The target is an NADPH-dependent FMN reductase from Clostridium. Its binding site consists largely of loops bearing aromatic and other nonpolar side chains, with contributions from helix and strand residues.

Target sequence: MLLIHDLNAHDSKEIIPLLPSNSKILSKESDNIKGCLGCFNCWTKTPGKCIINDSYTEMPKYILEEKTFIIITQIKYGCYTAYVKNVIDRSIGILLPFFQNVNGELHHLPRYDNSNLKFIVIGYGNDATSMEEQTFKALVKGNAINLCIPNHECYVIKDISDAKEIIKNL

Starting design, a 69-residue minibinder: GDDDDLDKLVRYFYNKYAKKMKDKKKARKLYRLAKRVVKYGRKQGYSSSELHFQVKQFFFRYFLYFLFR

Computed backbone of the complex, before any changes:
């Protein structure tokens, strides 16, 4: 499994052992991310791979190899944190620059076979409003469609301890 | 040949949408990106007809993206 998270050290120590031992884990605290340049070189110049060299260079490869792409993120105004948004932006090399229609909307074609992939997002925050929760679930669904990942799950939790039950049941 | 036709197509959509942009740096970035996408698609075996559709959709999608930046 692939886990991307913004948890503090205490909470990450409780969550990480619940994943399979061979899981790949990247975190805001341990794996500093350089910002996406908006250059789109990952579509054409270095297909499937970012030109920026850090732990996130090969995000498309990690997603495909690990098959279950899990994000644990604080919810900010119904959205991801800046860190998680950067991770997703740096992952667009999993797509082609070319388009297809999905339910009357224009979306990029997948670069690879994504049919066996799963996208799981666990948003946490004890102050998220009902409207922020709805916005967040719509955002995650839109990202799953844009990434061409056929199976997605979105959880909004108030307390990070609730993520343990979600992770155990994966 | 096909390269000249695709270059004309990219230039047509650039003149239609991006040339009108106040920010000429963004307009040139959109033009250069469209040319790279076409070149990549040709190397991947896309037909001229397929690339005509793709260039059109590319400009519609990313014209708005660059306007708001």

All structures and outcomes here are computed rather than measured, so real binding may differ.

At the start, the binder's second helix lays Leu33 against target Phe40, Val37 against target Pro97 and Phe98, and Tyr40 against target Thr44 and Phe98. Its third helix gathers Gln54, Gln57, Arg61 and Tyr62 around target Phe99. Each mutant is made from the running best, initially the starting design, and compared with it.

## Mutant 1

Problem: What does L33H+Q54I+F58Y do to the starting design?

Solution: It comes out behind in the prediction and is dropped. Originally, binder Leu33 touches target Phe40, Gln54 meets target Phe98 and hydrogen-bonds to the Phe99 backbone, and Phe58 grazes target Phe99. The mutant cannot be placed reliably. A more polar side chain at 33 or the missing amide at 54 could be responsible, but neither is isolated.

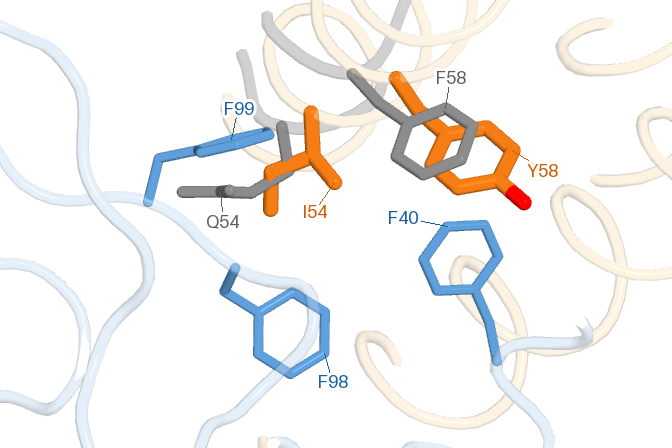
Q54I and F58Y near target Phe40, Phe98 and Phe99, with old side chains gray, new ones orange and target residues blue. Throughout, dashed lines are the polar contacts of just the one model drawn; the discussion ignores those that don't recur across predictions.

## Mutant 2

Problem: How does Y46R+Q54M+R61L fare?

Solution: It is predicted to be tolerated, with no gain, and is not kept. In the binder's loop, Arg46 rests on target Phe98 as tyrosine did. Binder Met54 and Leu61 give up hydrogen bonds to the target backbone at Phe99 and Leu106, respectively, and pack against those residues instead. Nonpolar contact may offset the lost bonds.

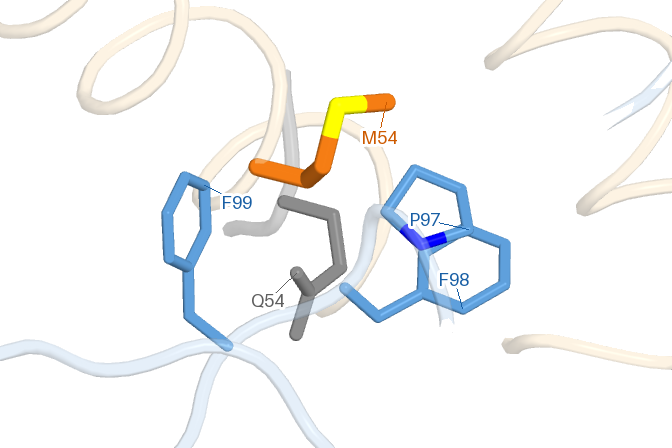
Q54M beside target Pro97, Phe98 and Phe99.

## Mutant 3

Problem: K20D reverses a charge in the binder's first helix. Does it matter?

Solution: The prediction is essentially unchanged, and Lys20 stays. Neither side chain makes lasting contact with the target.

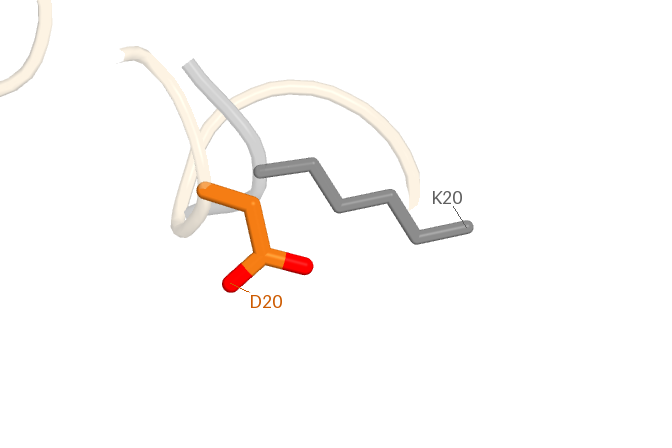
K20D, with no target residue near enough to show.

## Mutant 4

Problem: What happens with Q54M alone?

Solution: The predicted effect is negative, so binder Gln54 remains. Methionine cannot reproduce its hydrogen bond to the backbone of target Phe99, and no dependable binding arrangement emerges. Since mutant 2 tolerates the same methionine, Y46R, R61L or both may compensate there.

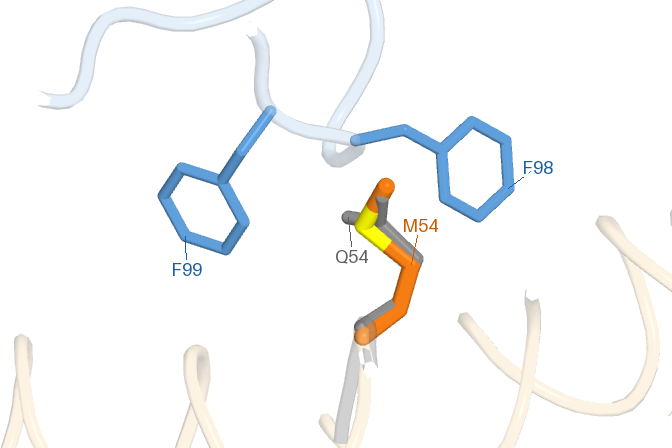
Q54M next to target Phe98 and Phe99.

## Mutant 5

Problem: Y62L exchanges a ring in the third helix for a branched chain. What follows?

Solution: The mutant is predicted to bind worse and is discarded. Binder Tyr62 nestles among target Phe40, Trp43, Phe99 and His108, hydrogen-bonding to the histidine. With leucine, the binder's placement becomes uncertain, probably because a smaller side chain without a hydroxyl can neither fill this aromatic cluster nor make the bond.

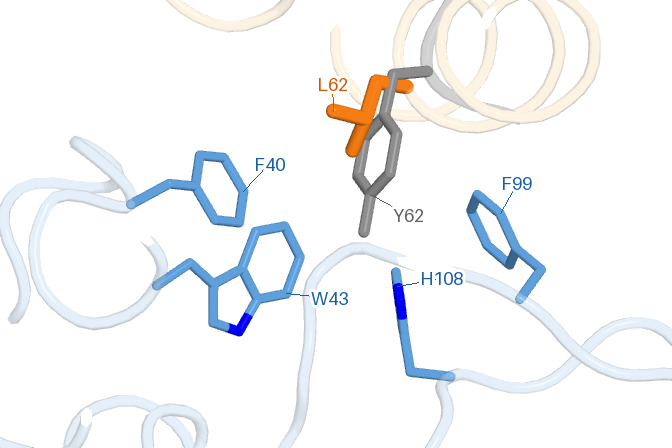
Y62L among target Phe40, Trp43, Phe99 and His108.

## Mutant 6

Problem: What is the effect of adding a charge to the third helix with Q57E?

Solution: The mutant comes out level in the prediction and is not adopted. Glutamate has nearly the shape of glutamine and lies against the same target residues, Phe99 and Leu106.

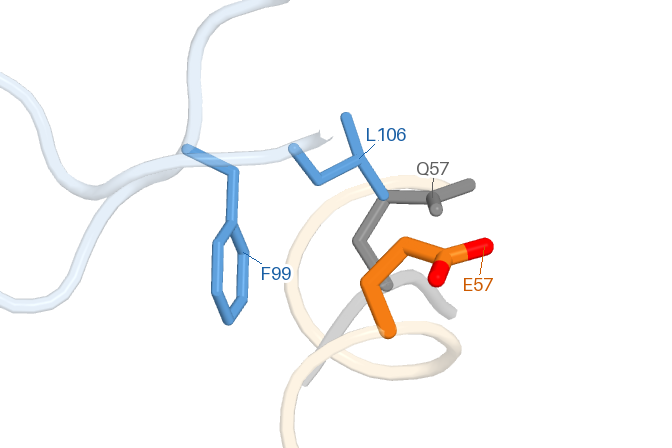
Q57E alongside target Phe99 and Leu106.

## Mutant 7

Problem: L33I moves a side-chain branch in the second helix. How does the design respond?

Solution: It comes out ahead in the prediction and becomes the running best. Binder Ile33 keeps leucine's contact with target Phe40 and also reaches Cys39, while binder Lys29 gains a hydrogen bond to the backbone of target Leu37. Branching closer to the main chain may seat the helix more snugly against this loop.

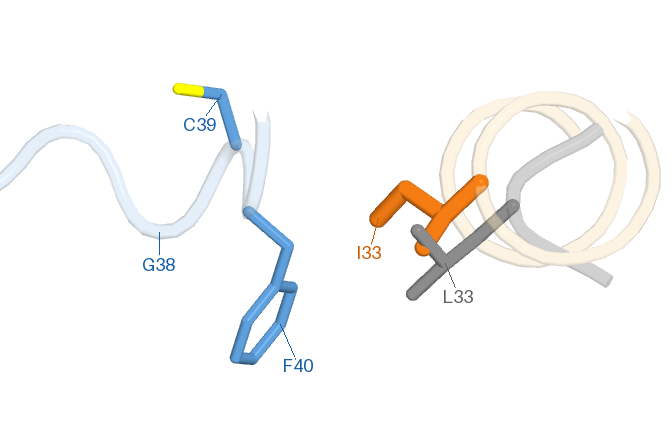
L33I beside target Gly38, Cys39 and Phe40.

## Mutant 8

Problem: With binder Ile33 in place, what does Q57L do?

Solution: It is predicted to be advantageous and is carried forward. Binder Leu57 touches target Phe99 and Leu106, just as glutamine did. Both partners are hydrophobic, so leucine plausibly suits them better than either glutamine or glutamate.

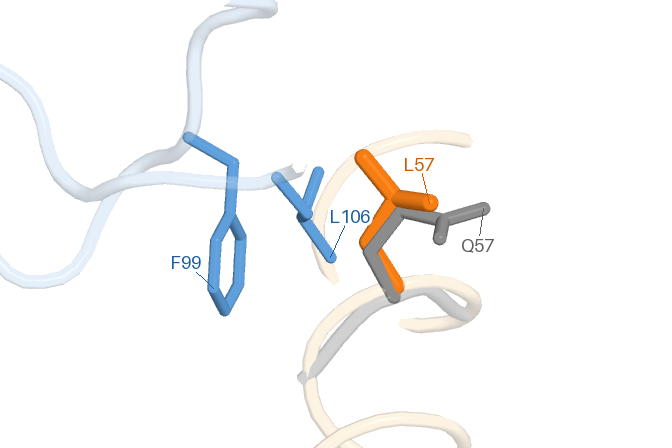
Q57L with target Phe99 and Leu106.

## Mutant 9

Problem: K29R swaps one basic residue for another in the second helix. What is the result?

Solution: The predicted effect is neutral, and the running best stands. The lysine's hydrogen bond to the backbone of target Leu37 disappears, and arginine finds no stable partner. Elsewhere, binder Tyr62 gains contact with target Trp43 while binder Tyr40 loses target Pro97, changes that may balance out.

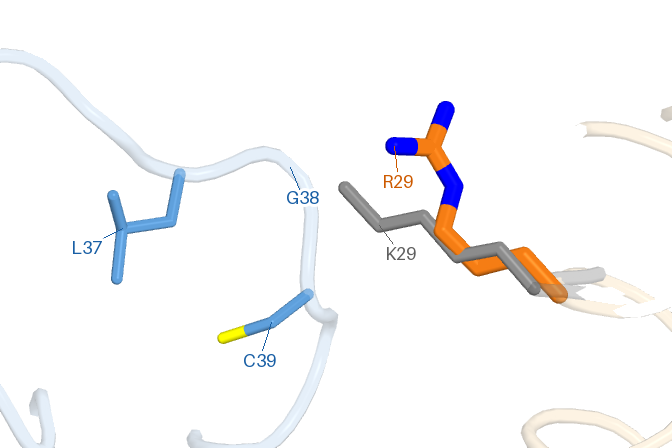
K29R near target Leu37, Gly38 and Cys39.

## Mutant 10

Problem: How does Y40F+G41A+L57K compare with the running best?

Solution: It falls far behind in the prediction and is rejected, with no trustworthy placement on the target. Binder Tyr40 loses the hydroxyl that can bond to target Arg111, alanine adds bulk where binder Gly41 skims target Phe98, and lysine puts a charge where binder Leu57 met target Phe99 and Leu106. Any of these could contribute.

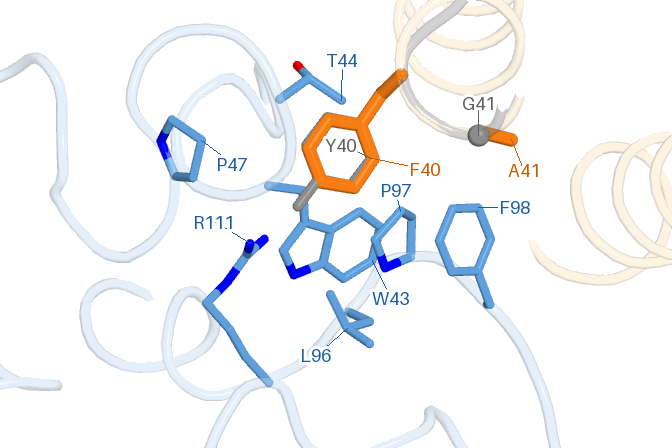
Y40F and G41A with target residues including Thr44, Pro97, Phe98 and Arg111.

## Mutant 11

Problem: What comes of Y40F+R61K?

Solution: The pair is predicted to be damaging and is not kept. The binder's new Phe40 retains packing against target Thr44, Pro47, Pro97 and Phe98 and adds Leu96, but loses the hydrogen bond to Arg111. Binder Lys61 stays on target Phe99 and gains a bond to the Leu106 backbone. The missing hydroxyl seems the likelier cause, although neither mutation is tested alone.

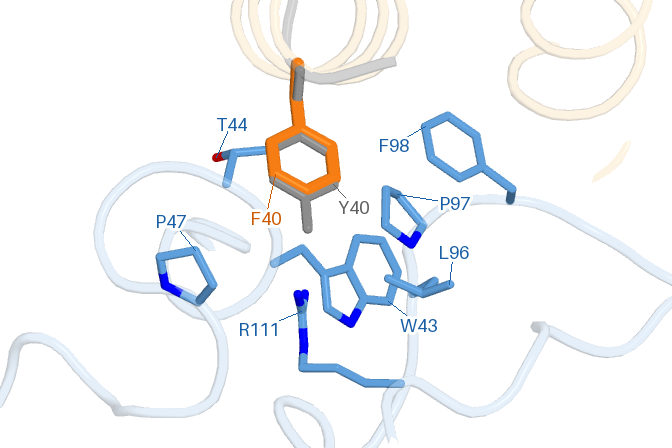
Y40F amid target Thr44, Pro47, Leu96, Pro97, Phe98 and Arg111.

## Mutant 12

Problem: V37R places arginine in the second helix. How does it fare?

Solution: The predicted effect is strongly negative, so binder Val37 stays. Valine fits against target Pro97 and Phe98, whereas the arginine mutant has no convincing docked position. A long, charged side chain probably cannot be accommodated on this nonpolar patch.

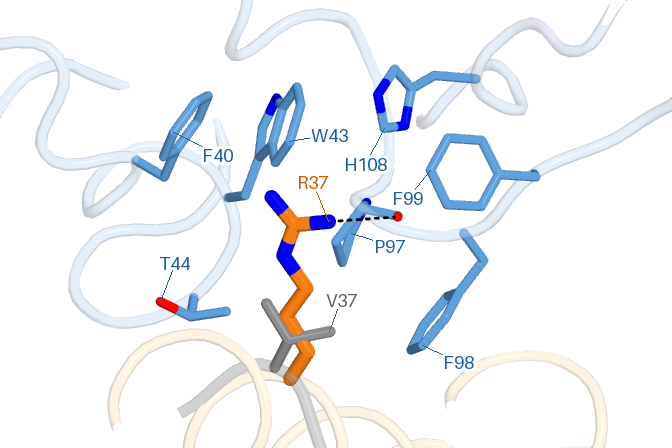
V37R with target residues including Phe40, Trp43, Pro97 and Phe98.

## Mutant 13

Problem: What does M21F+R36D change?

Solution: The mutant is predicted to bind better, and both mutations join the running best. Just before this change, binder Arg36 rests against target Thr44. Asp36 keeps that contact and forms a salt bridge with target Lys45, while binder Tyr62 picks up target Trp43. Position 21, in a binder loop, has no lasting target contact with either side chain. Charge pairing is therefore the likelier explanation, though it is not isolated.

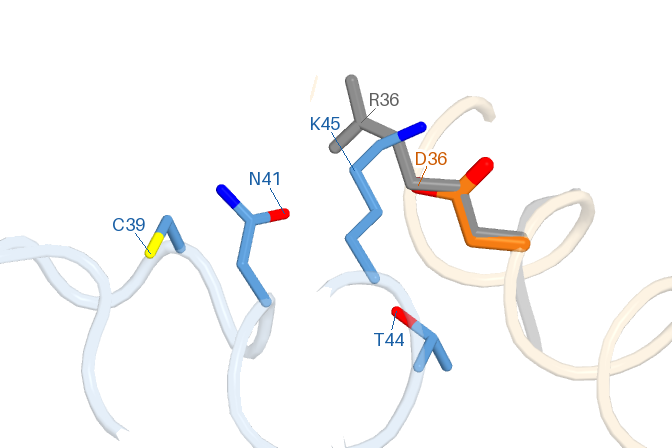
R36D near target Cys39, Asn41, Thr44 and Lys45.

## Mutant 14

Problem: D3Q removes a charge near the binder's amino terminus. What is the effect?

Solution: Predicted binding stays about the same, and Asp3 is retained. This first-helix position does not steadily engage the target in either form.

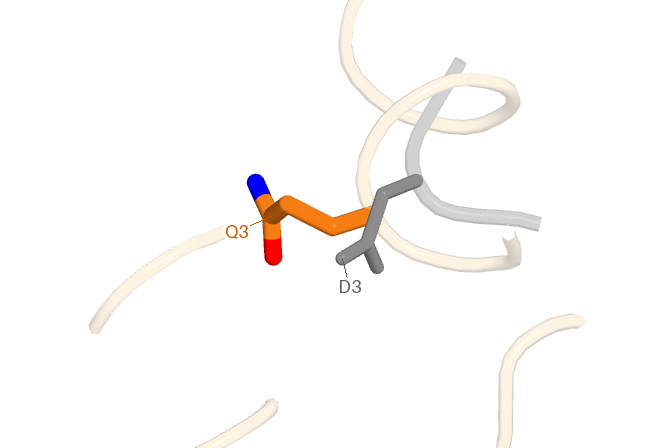
D3Q, with no target residue within drawing range.

## Mutant 15

Problem: How does K29R behave now that the binder carries Phe21 and Asp36?

Solution: It is predicted to be tolerated, without benefit, and is left out. Here lysine and arginine both hydrogen-bond to the backbone of target Leu37 and Gly38, suggesting that either donor serves.

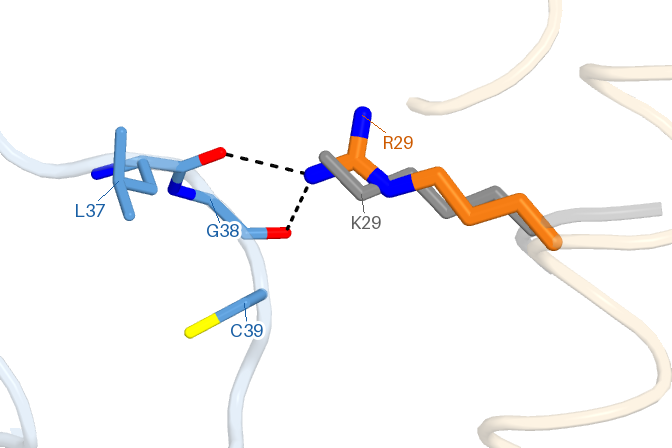
K29R beside target Leu37, Gly38 and Cys39.

## Mutant 16

Problem: Y40S+F58M+Y65L replaces aromatic residues in the second and third helices. What happens?

Solution: The mutant is predicted to bind much worse and is set aside. In the running best, binder Tyr40 spans target Thr44, Pro47, Pro97 and Phe98 and bonds to Arg111, while binder Phe58 and Tyr65 cover target Phe99 and Phe40, respectively. Without these rings the modelled complex is unreliable. Lost packing is a plausible cause, but each mutation's share is unknown.

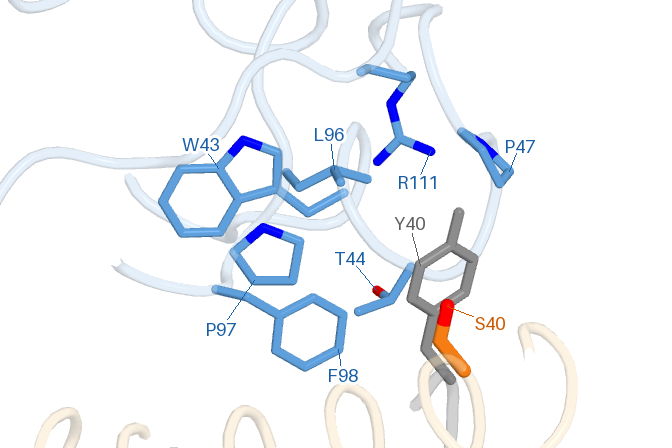
Y40S with target residues including Thr44, Pro47, Pro97, Phe98 and Arg111.

## Mutant 17

Problem: Where does G41M+L51Y+R69L leave the design?

Solution: It comes out far behind in the prediction and is dropped. Binder Met41 presses on target Phe98, which glycine only brushed, and Tyr51 loses leucine's faint contact with that ring. At the binder's end, Leu69 reaches target Phe40, where arginine had no steady partner. Meanwhile binder Tyr62 loses target Phe40 and Trp43, so the new contacts may come at the expense of more valuable ones.

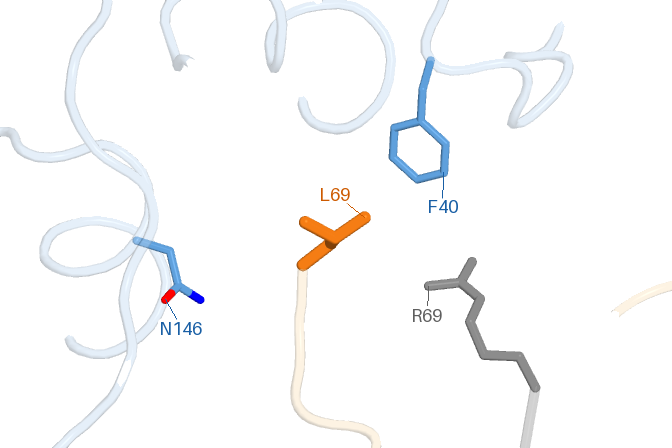
R69L near target Phe40 and Asn146, with the old binder laid onto the new pose.

## Mutant 18

Problem: What is the outcome of L9I+K29R+S48L?

Solution: The predicted effect is positive, making this the running best. The contacts do not explain why. Binder Arg29 bonds to the backbone of target Leu37 and Gly38 as lysine did, and binder positions 9 and 48, in the first and third helices, make no persistent target contact before or after. No single mutation can take the credit.

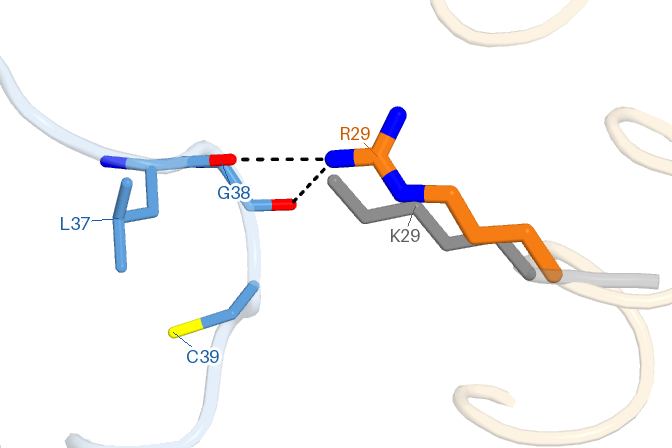
K29R alongside target Leu37, Gly38 and Cys39.

## Mutant 19

Problem: How does the design respond to G41H+Q54L+R61L?

Solution: The combination is predicted to be severely damaging and is rejected. Where binder Gly41 grazed target Phe98, His41 packs against Phe99 and bonds to its backbone. Binder Leu54 touches target Phe99 but loses glutamine's backbone bond and Phe98 contact, and binder Leu61 loses arginine's hold on Phe99.

The whole binder shifts. Its Lys26 gains a bond to the backbone of target Leu37, and its Arg29 reaches target Cys39 and Asn41. However, binder Asp36 and Tyr40 both leave target Thr44, and the salt bridge to target Lys45 breaks. Bulk at binder position 41 may drive the displacement, though the other mutations could contribute.

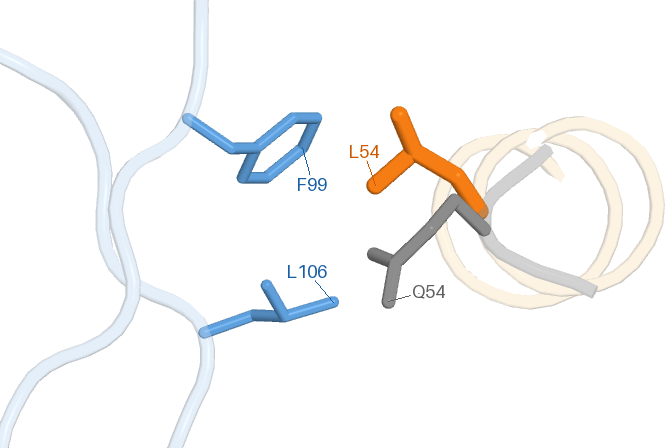
Q54L near target Phe99 and Leu106, with the old binder superimposed on the new pose.

## What the target favors

The overall best is mutant 18, carrying L9I+M21F+K29R+L33I+R36D+S48L+Q57L. It comes out far ahead of the starting design in the prediction, with a confidently modelled interface.

Final sequence: GDDDDLDKIVRYFYNKYAKKFKDKKKARRLYRIAKDVVKYGRKQGYSLSELHFQVKLFFFRYFLYFLFR

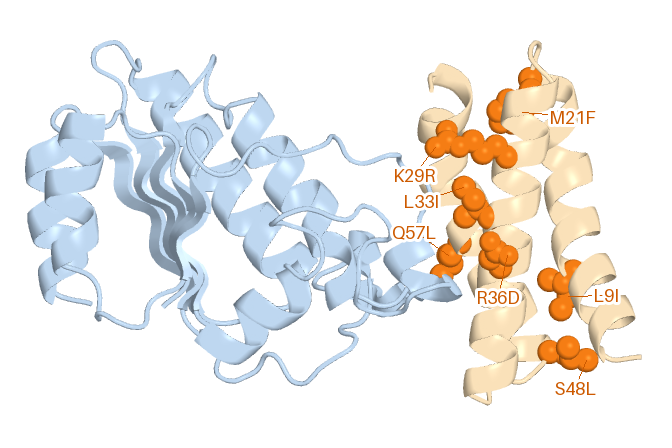
The whole final complex, with the target pale blue, the binder pale orange and side chains that differ from the start as orange spheres.

The predictions favor a closely fitted nonpolar surface over target Phe40, Pro97, Phe98, Phe99 and Leu106. On the binder, that means isoleucine at 33, compact valine at 37, leucine at 57 and tyrosine at 62, which also bonds to target His108. Combined mutations suggest keeping binder Tyr40, with its bond to target Arg111, and more tentatively the rings at 58 and 65.

Around this core, they favor polar groups with matching partners: binder Gln54 for the backbone of target Phe99, lysine or arginine at binder position 29 for the backbone of target Leu37 and Gly38, and probably binder Asp36 opposite target Lys45.

The binder changes to avoid are arginine at 37, leucine at 62, methionine alone at 54 and the removal of several interface rings together. Enlarging binder Gly41 also looks risky: every mutant that does so is predicted to bind far worse, although each carries other mutations too.